# A nanobody against a DUF7832 domain-containing protein

## The starting interface

The starting design was a 112-residue nanobody (VHH), modelled with its CDRs and part of its framework against a largely helical surface of a DUF7832 domain-containing protein from Methylococcaceae. All structures and binding effects described here were computed, and none was measured.

Target sequence: MSYDQGYWHTDECSKQGLPEENAATHIAVYVLWCIKRNFLSDEMEQLDPEALRQVRGGQLSAAQYFENSMDWKFGEWCLNDAGNQFTLAYYDNYLADIYQYFPSIVYGKWSELDANSVTEFLDSKYLDFTQGKFRKKKPWWRFW

Starting nanobody: EVQLVESGGGLVQAGGSLRLSCVASGIILNLKTMAWYRQPPGNERDWVATITKVRTNSADSVKGRFTVSRDNAKNTLYLQMNSLEPEDTATYYCWDFHYAIWGQGTLVTVSS

Here is the predicted structure of the unmutated complex.
């Protein structure tokens, strides 16, 4: 099951007059965070290890990695159990949170964004999750 | 329905060569990121090789001997296996990143 795809955002990105490649920026930042947290699955770690080494070393942008190695698709198969437990609980709210706190990242140009501020924000959200303090917005069906 | 069907497995003597095929069926028009895995008898599934939009990569244990390639017109992923060793004996699986699906596998047995 996919959490997100860059292809799902190209229409809205184009309606805002922005370059199509910016449609995936928020996903690439989340993927970068998953890489930093060691949340990738074993399959994902093996998929393109040279590209991952370059992302971790700062030589390759997570935007290029997400496009070239992940085909702009982010799903459950990309993450290990810890990564999926958090992402299943949080990702529905992620776009709203970055829109509220980091609007320049929503359809932003990768070269112009401050990815570290977002990854620090995600660290804070993850800490809350592990401590049982996390408040996820509940879809209406979850009260049933 | 999207399916992956591996073929080309069989019995081969050490030092020999074998070419595996993985044919995608259903609505797969452009295969981008795909991989080969193998599961030796009684062991965990191991990564073998990957092809992405821009490159290929292989596990160190098969580097120089195994080559992954594809033919997008045929919706087919290939694994060329040369200089086979008994340790290469396994069921070989292809995996498609786009649909997150596995094939059913093809058995390769390398005799000494």
């Amino acid at each position: 099951m996919s959490y997100d795809q860059g292809y799902w955002h190209t229409d809205e990105c184009s309606k805002q007059g922005l370059p199509e490649e910016n449609a995936a920026t928020h996903i690439a930042v989340y993927v970068l965070w998953c890489i930093k947290r060691n949340f990738l699955s074993d399959e994902m770690e093996q998929l393109d290890p040279e590209a991952l080494r370059q992302v971790r070393g700062g030589q390759l942008s997570a935007a290029q990695y997400f496009e070239n190695s992940m085909d702009w698709k982010f799903g459950e198969w990309c993450l290990n159990d810890a990564g999926n437990q958090f992402t299943l609980a949080y990702y529905d709210n992620y776009l709203a949170d970055i829109y509220q706190y980091f609007p320049s990242i929503v359809y932003g140009k990768w070269s112009e964004l401050d990815a570290n501020s977002v990854t620090e924000f995600l660290d804070s959200k993850y800490l809350d999750f592990t401590q049982g303090k996390f408040r996820k917005k509940k879809p209406w069906w979850r009260f049933w | 329905e999207v399916q992956l069907v591996e073929s080309g497995g069989g019995l081969v003597q050490a030092g020999g060569s074998l070419r595996l095929s993985c044919v995608a069926s259903g609505i797969i028009l452009n295969l981008k990121t795909m991989a080969w895995y193998r599961q030796p008898p009684g062991n965990e599934r191991d990564w073998v090789a990957t092809i992405t939009k821009v490159r290929t990569n292989s596990a160190d244990s098969v580097k120089g001997r195994f080559t992954v390639s594809r033919d997008n017109a045929k919706n087919t992923l290939y694994l060329q296996m040369n200089s086979l060793e008994p340790e290469d004996t396994a069921t070989y699986y292809c995996w498609d990143f786009h649909y997150a699906i596995w094939g059913q596998g093809t058995l390769v047995t390398v005799s000494s």

Residues are numbered sequentially along each chain, without an antibody numbering scheme. The nanobody's CDR3 covered a hydrophobic patch formed by target Met44, Leu47, Met70, Trp77 and Cys78. CDR2 faced target Leu47 to Pro49 and Glu67 to Ser69, while CDR1 met target Asp71. At the edge, framework Tyr37 and Trp47 rested against target Glu43, Gln46 and Pro49. Each variant was compared with the parent sequence, meaning the best design up to that point.

## CDR2 near target Asp48 and Asn68

Mutating binder Arg55 to Tyr weakened the modelled interaction. Arginine had formed a salt bridge with target Asp48, whereas tyrosine offered a neutral hydrogen bond, probably a poorer match for the carboxylate than the guanidinium group. Binder Trp47 gained hydrogen bonding to target Gln46, but binder Lys32 and Asn57 lost their packing against target Asp71 and Pro49, respectively.

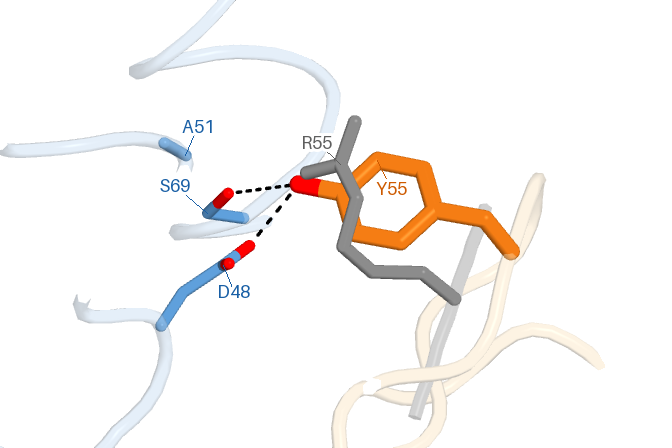
Arg55 to Tyr near target Asp48, Ala51 and Ser69, with the old side chain gray, the new one orange and target residues blue. Only one of the repeated predictions is pictured each time, with dashes for its possible hydrogen bonds; only those that persist from model to model count as bonds in the text.

The variant with binder Val54 changed to Glu also scored below the parent sequence. Both side chains lay against target Asn68, so the contacts did not explain the difference. An added negative charge may have been unwelcome on this acidic surface.

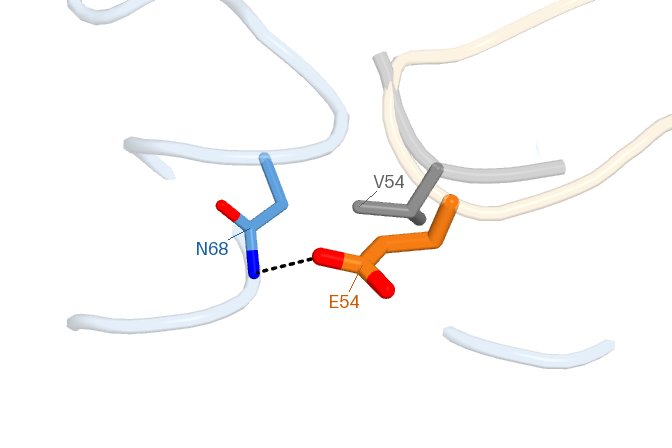
Val54 to Glu beside target Asn68.

## The CDR3 contacts and neighbouring Lys53

With binder Phe97 mutated to Ile, the modelled interaction became weaker. The phenyl ring had touched target Met44, Leu47, Met70, Trp77 and Cys78, and a smaller, branched side chain presumably could not span them. The variant could not be placed reliably, so its own contacts remained unknown.

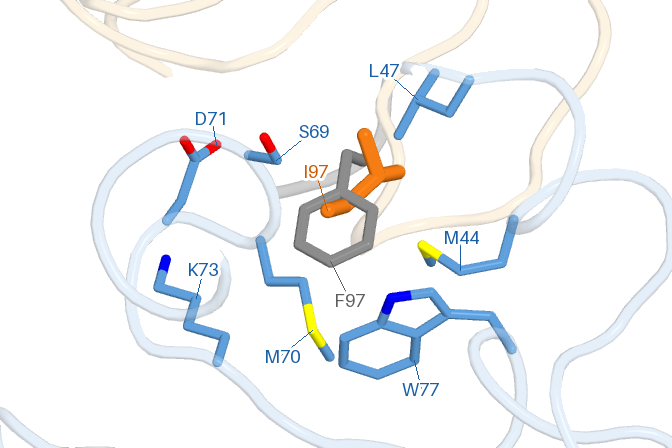
Phe97 to Ile among target Met44, Leu47, Met70 and Trp77.

Changing Lys53 to Asp in CDR2 gave a variant that scored far below the parent sequence. Lysine had paired with target Glu67 and leaned on Asn68. No dependable pose emerged, but replacing a salt bridge with two like charges was a likely cause.

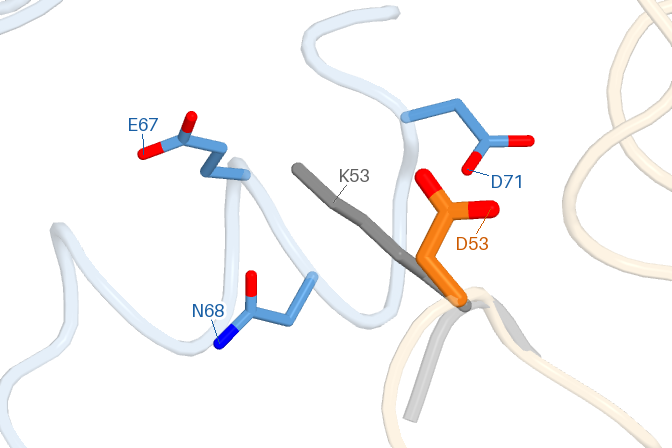
Lys53 to Asp near target Glu67, Asn68 and Asp71.

Binder His98 to Lys made the modelled interaction weaker. Histidine had lain against target Lys73 and hydrogen-bonded to it. Lysine can neither accept such a bond nor offer a flat face for packing, although the uncertain pose left this explanation tentative.

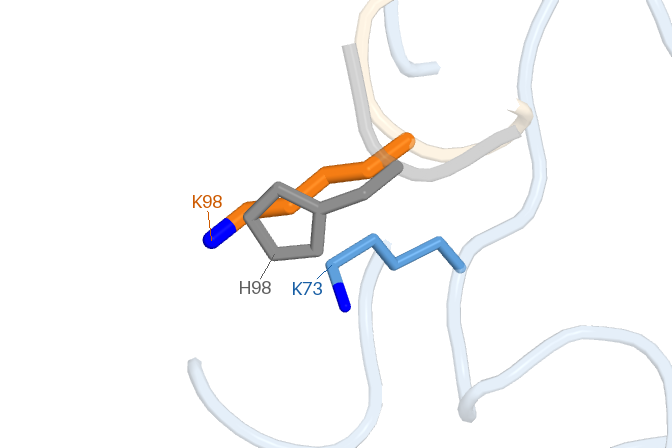
His98 to Lys beside target Lys73.

When binder Trp95 became Phe, the modelled interaction grew much weaker. The indole had contacted both target Leu47 and Trp77, and the variant had no well-defined binding mode. Aromatic character alone was apparently insufficient, perhaps because the smaller ring could not reach both residues.

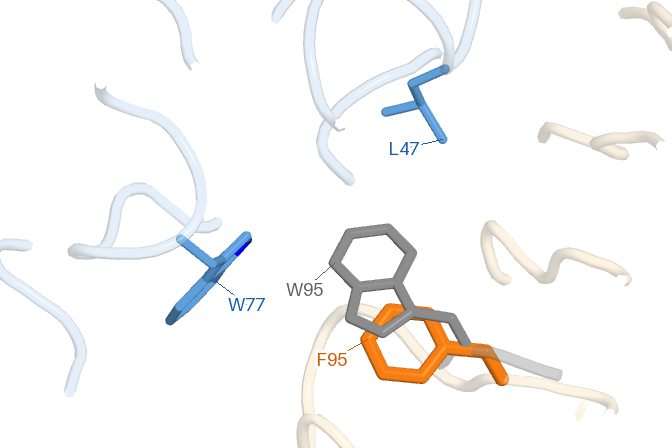
Trp95 to Phe with target Leu47 and Trp77.

Binder Phe97 to Lys scored far below the parent sequence. In the original position, the mutation would have exchanged a ring for a charged amine among the target's methionines, Leu47 and Trp77. Burying an unpaired charge is costly, which may explain why no convincing complex was obtained.

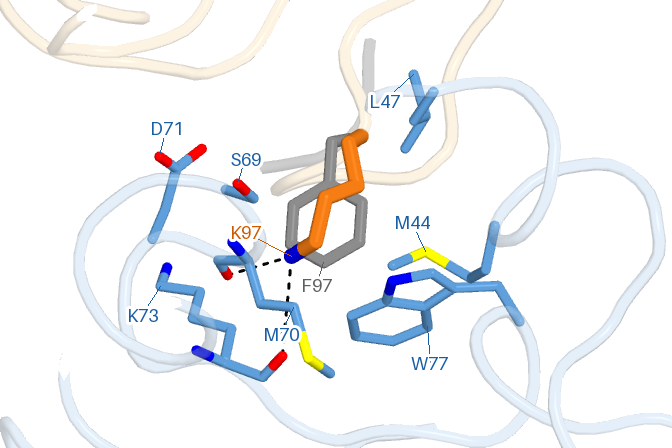
Phe97 to Lys near target Met44, Leu47, Met70 and Trp77.

## Around target Leu47

The modelled interaction weakened sharply when Asn57 in CDR2 was mutated to Tyr. Asparagine had hydrogen-bonded to target Asp48 while sitting against Pro49. The variant's placement was unreliable, but the much longer tyrosine probably could not reproduce this compact arrangement.

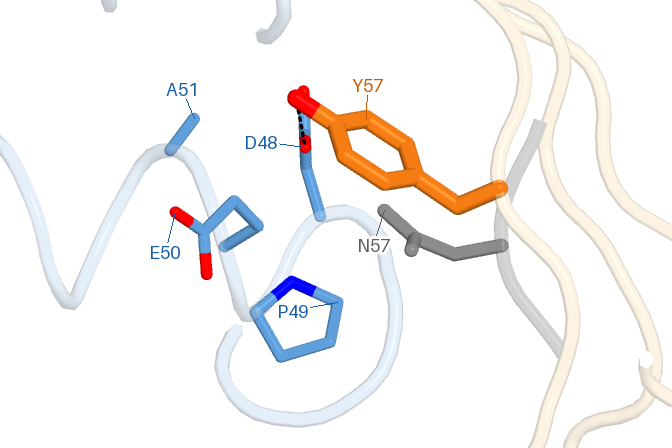
Asn57 to Tyr alongside target Asp48, Pro49, Glu50 and Ala51.

Thr50 to Ile, also in CDR2, scored far below the parent sequence. Threonine had both touched target Leu47 and hydrogen-bonded to its backbone. Isoleucine lacks the hydroxyl and adds bulk, either of which could have contributed to the absence of a trustworthy pose.

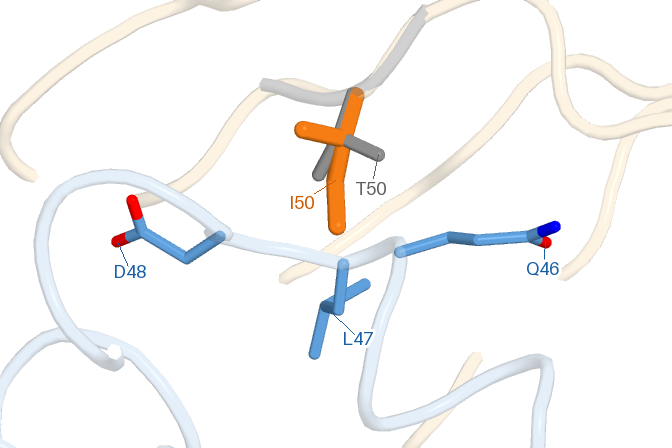
Thr50 to Ile, laid onto the earlier design's pose, with target Gln46, Leu47 and Asp48.

Mutating binder Phe97 to Val weakened the modelled interaction. Valine is hydrophobic but short, and seemed unlikely to cover the patch between target Leu47 and Trp77 as the ring had. Its contacts could not be assigned with confidence.

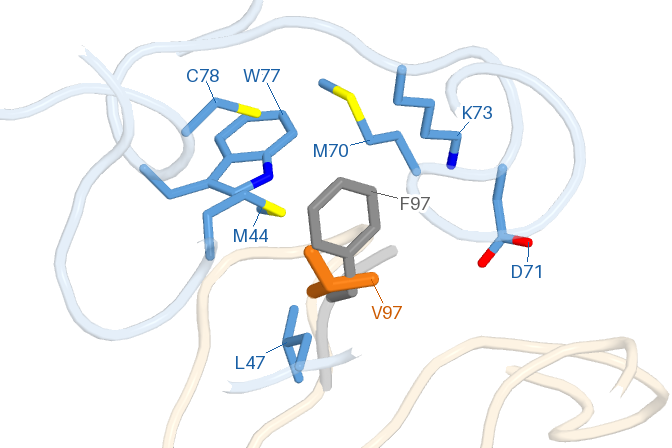
Phe97 to Val among target Met44, Leu47, Met70, Trp77 and Cys78.

## The polar rim and the hydrophobic centre

With binder His98 mutated to Arg, the modelled interaction became stronger. The hydrogen bond to target Lys73 disappeared, but arginine packed against both Lys73 and Asp71. Binder Trp95 also gained contact with target Glu43, and the backbone of binder Phe97 formed a hydrogen bond to target Trp77. Since lysine had scored below histidine, the reach and flat guanidinium of arginine probably mattered more than charge alone. This variant became the parent sequence.

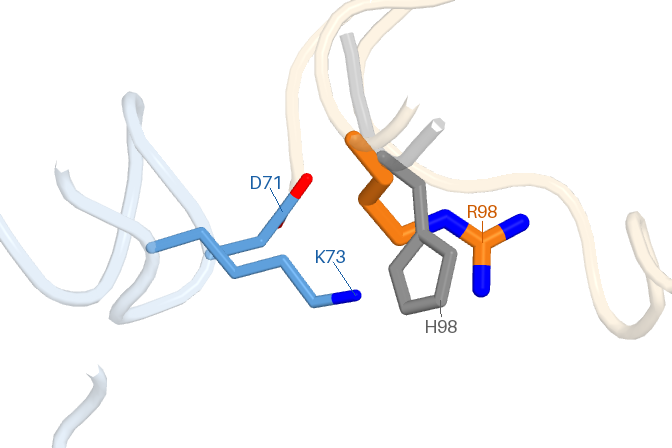
His98 to Arg beside target Asp71 and Lys73.

Thr33 to Lys in CDR1 scored far below this new parent. Threonine had touched target Leu47, hydrogen-bonded to the Ser69 backbone, and engaged Asp71 through both its side chain and its backbone. Although lysine could in principle pair with Asp71, it was probably too long for this close network, and no reliable pose was found.

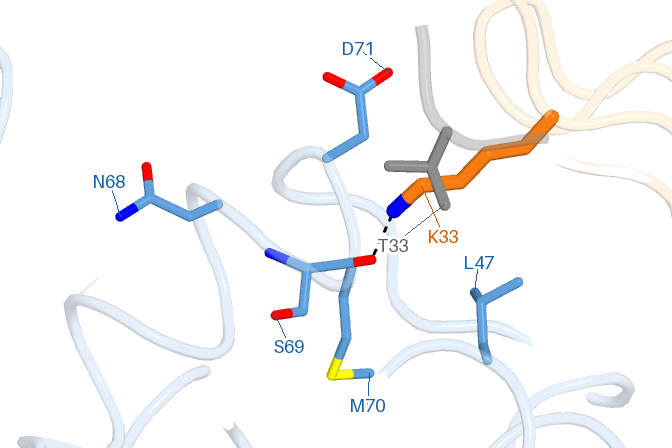
Thr33 to Lys near target Leu47, Ser69 and Asp71.

Replacing binder Phe97 with Leu left the modelled interaction much weaker. Leucine retained hydrophobicity and much of the bulk, yet its position on the target was unresolved. The patch beside target Trp77 therefore seemed to favour the broad, flat shape of the ring.

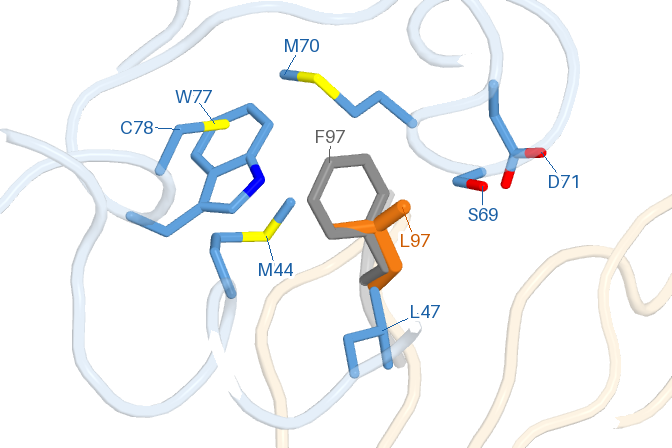
Phe97 to Leu among target Met44, Leu47, Met70, Trp77 and Cys78.

The variant carrying binder Arg55 to Lys scored far below the parent sequence. Arginine's salt bridge with target Asp48 had no confirmed replacement, because the pose was uncertain. As the positive charge was conserved, this result and the tyrosine variant together suggested a preference for guanidinium, which can engage both oxygens of a carboxylate.

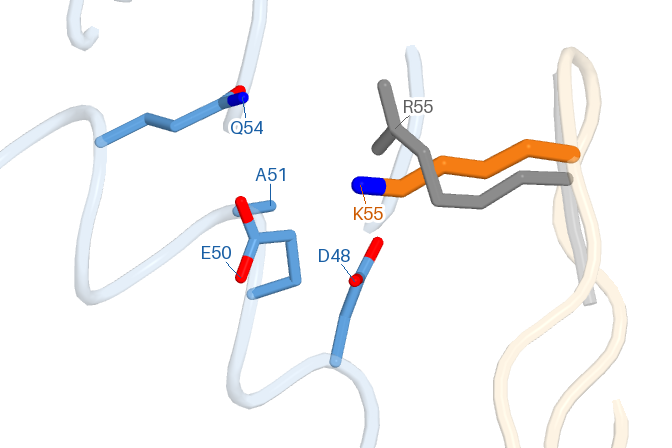
Arg55 to Lys near target Asp48, Glu50 and Ala51.

Binder Thr50 to Pro gave a weaker modelled interaction. Proline still touched target Leu47 but lost the hydrogen bond to its backbone. Binder Arg55 gained contact with target Glu50, while binder Tyr37 lost its hydrogen bond to target Gln46, and binder Asn57 and Trp95 lost their packing on target Pro49 and Glu43, respectively. As with isoleucine, the missing hydroxyl was a plausible cause.

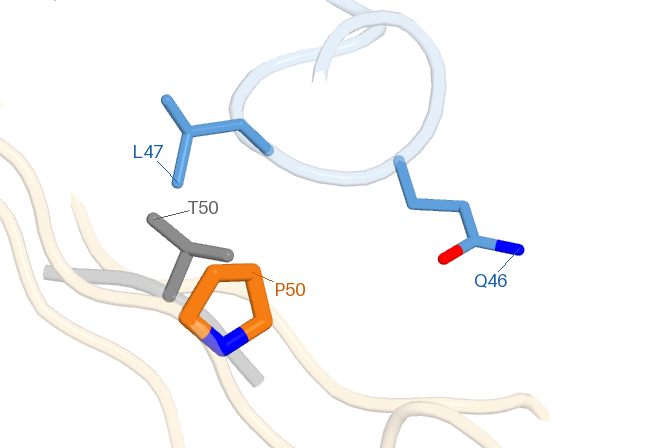
Thr50 to Pro beside target Gln46 and Leu47.

## CDR3 against target Trp77

Mutating binder Ala100 to Asn made the modelled interaction much stronger. Both residues rested against target Trp77, and no new contact accounted for the gain. The larger amide may have fitted the indole better or steadied the loop. Asn100 joined Arg98 in the parent sequence.

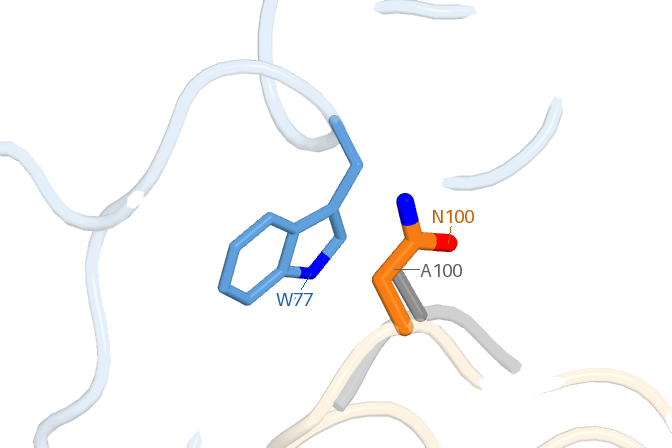
Ala100 to Asn against target Trp77.

On this background, binder Phe97 to Val scored far below the parent sequence. This time the contacts were resolved: valine kept target Leu47 and the backbone hydrogen bond to Trp77, but no longer packed against Met44, Met70, Trp77 or Cys78. Binder Thr33 gained a hydrogen bond to the target Asn68 backbone, while binder Arg55 and Asn57 lost packing on target Asp48 and Pro49, respectively. The reduced coverage supported the inference that the ring was needed to fill the patch.

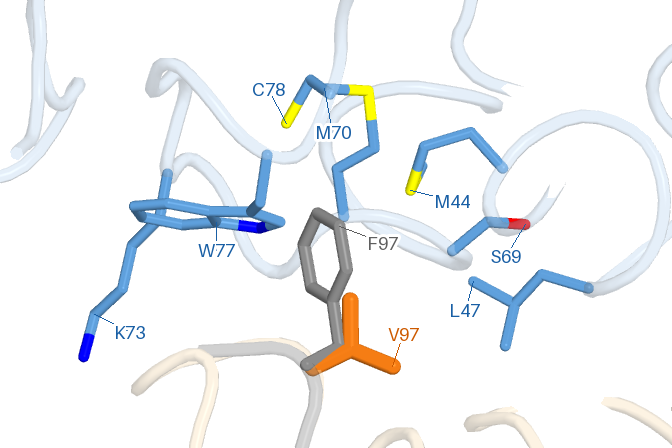
Phe97 to Val with target Met44, Leu47, Met70, Trp77 and Cys78.

## The complete interface

The best design carried His98 to Arg and Ala100 to Asn. It scored far above the starting design, and its interface was predicted with confidence.

Final nanobody: EVQLVESGGGLVQAGGSLRLSCVASGIILNLKTMAWYRQPPGNERDWVATITKVRTNSADSVKGRFTVSRDNAKNTLYLQMNSLEPEDTATYYCWDFRYNIWGQGTLVTVSS

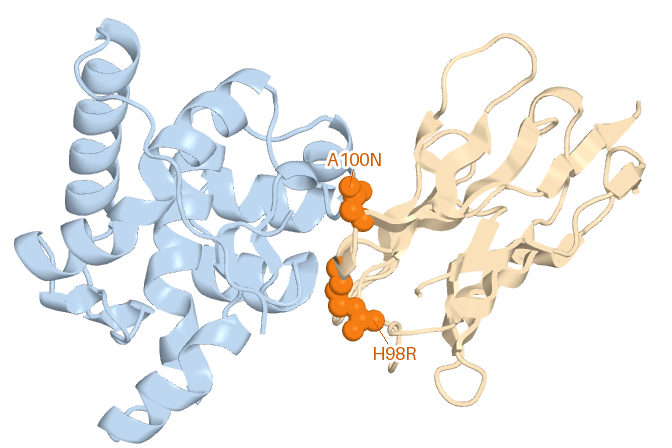
The final complex, with the target pale blue, the binder pale orange and the side chains that differ from the start as orange spheres.

The predictions favoured an aromatic centre in the binder, with Phe97 spanning the target's hydrophobic patch and Trp95 meeting target Leu47 and Trp77. Around it, they favoured short polar residues: Thr33 for target Ser69 and Asp71, Thr50 for the Leu47 backbone, and Asn57 for Asp48. Binder Lys53 and Arg55 supplied positive charges for target Glu67 and Asp48. At the CDR3 edge, Arg98 was preferred beside target Asp71 and Lys73, and Asn100 against Trp77.

The same predictions argued against smaller or non-aromatic residues in the centre, acidic residues at binder positions 53 and 54, and bulky or nonpolar replacements for the short hydrogen-bonding side chains. Lysine was a poor stand-in for arginine at both 55 and 98, suggesting that this target responded to side-chain shape as well as charge.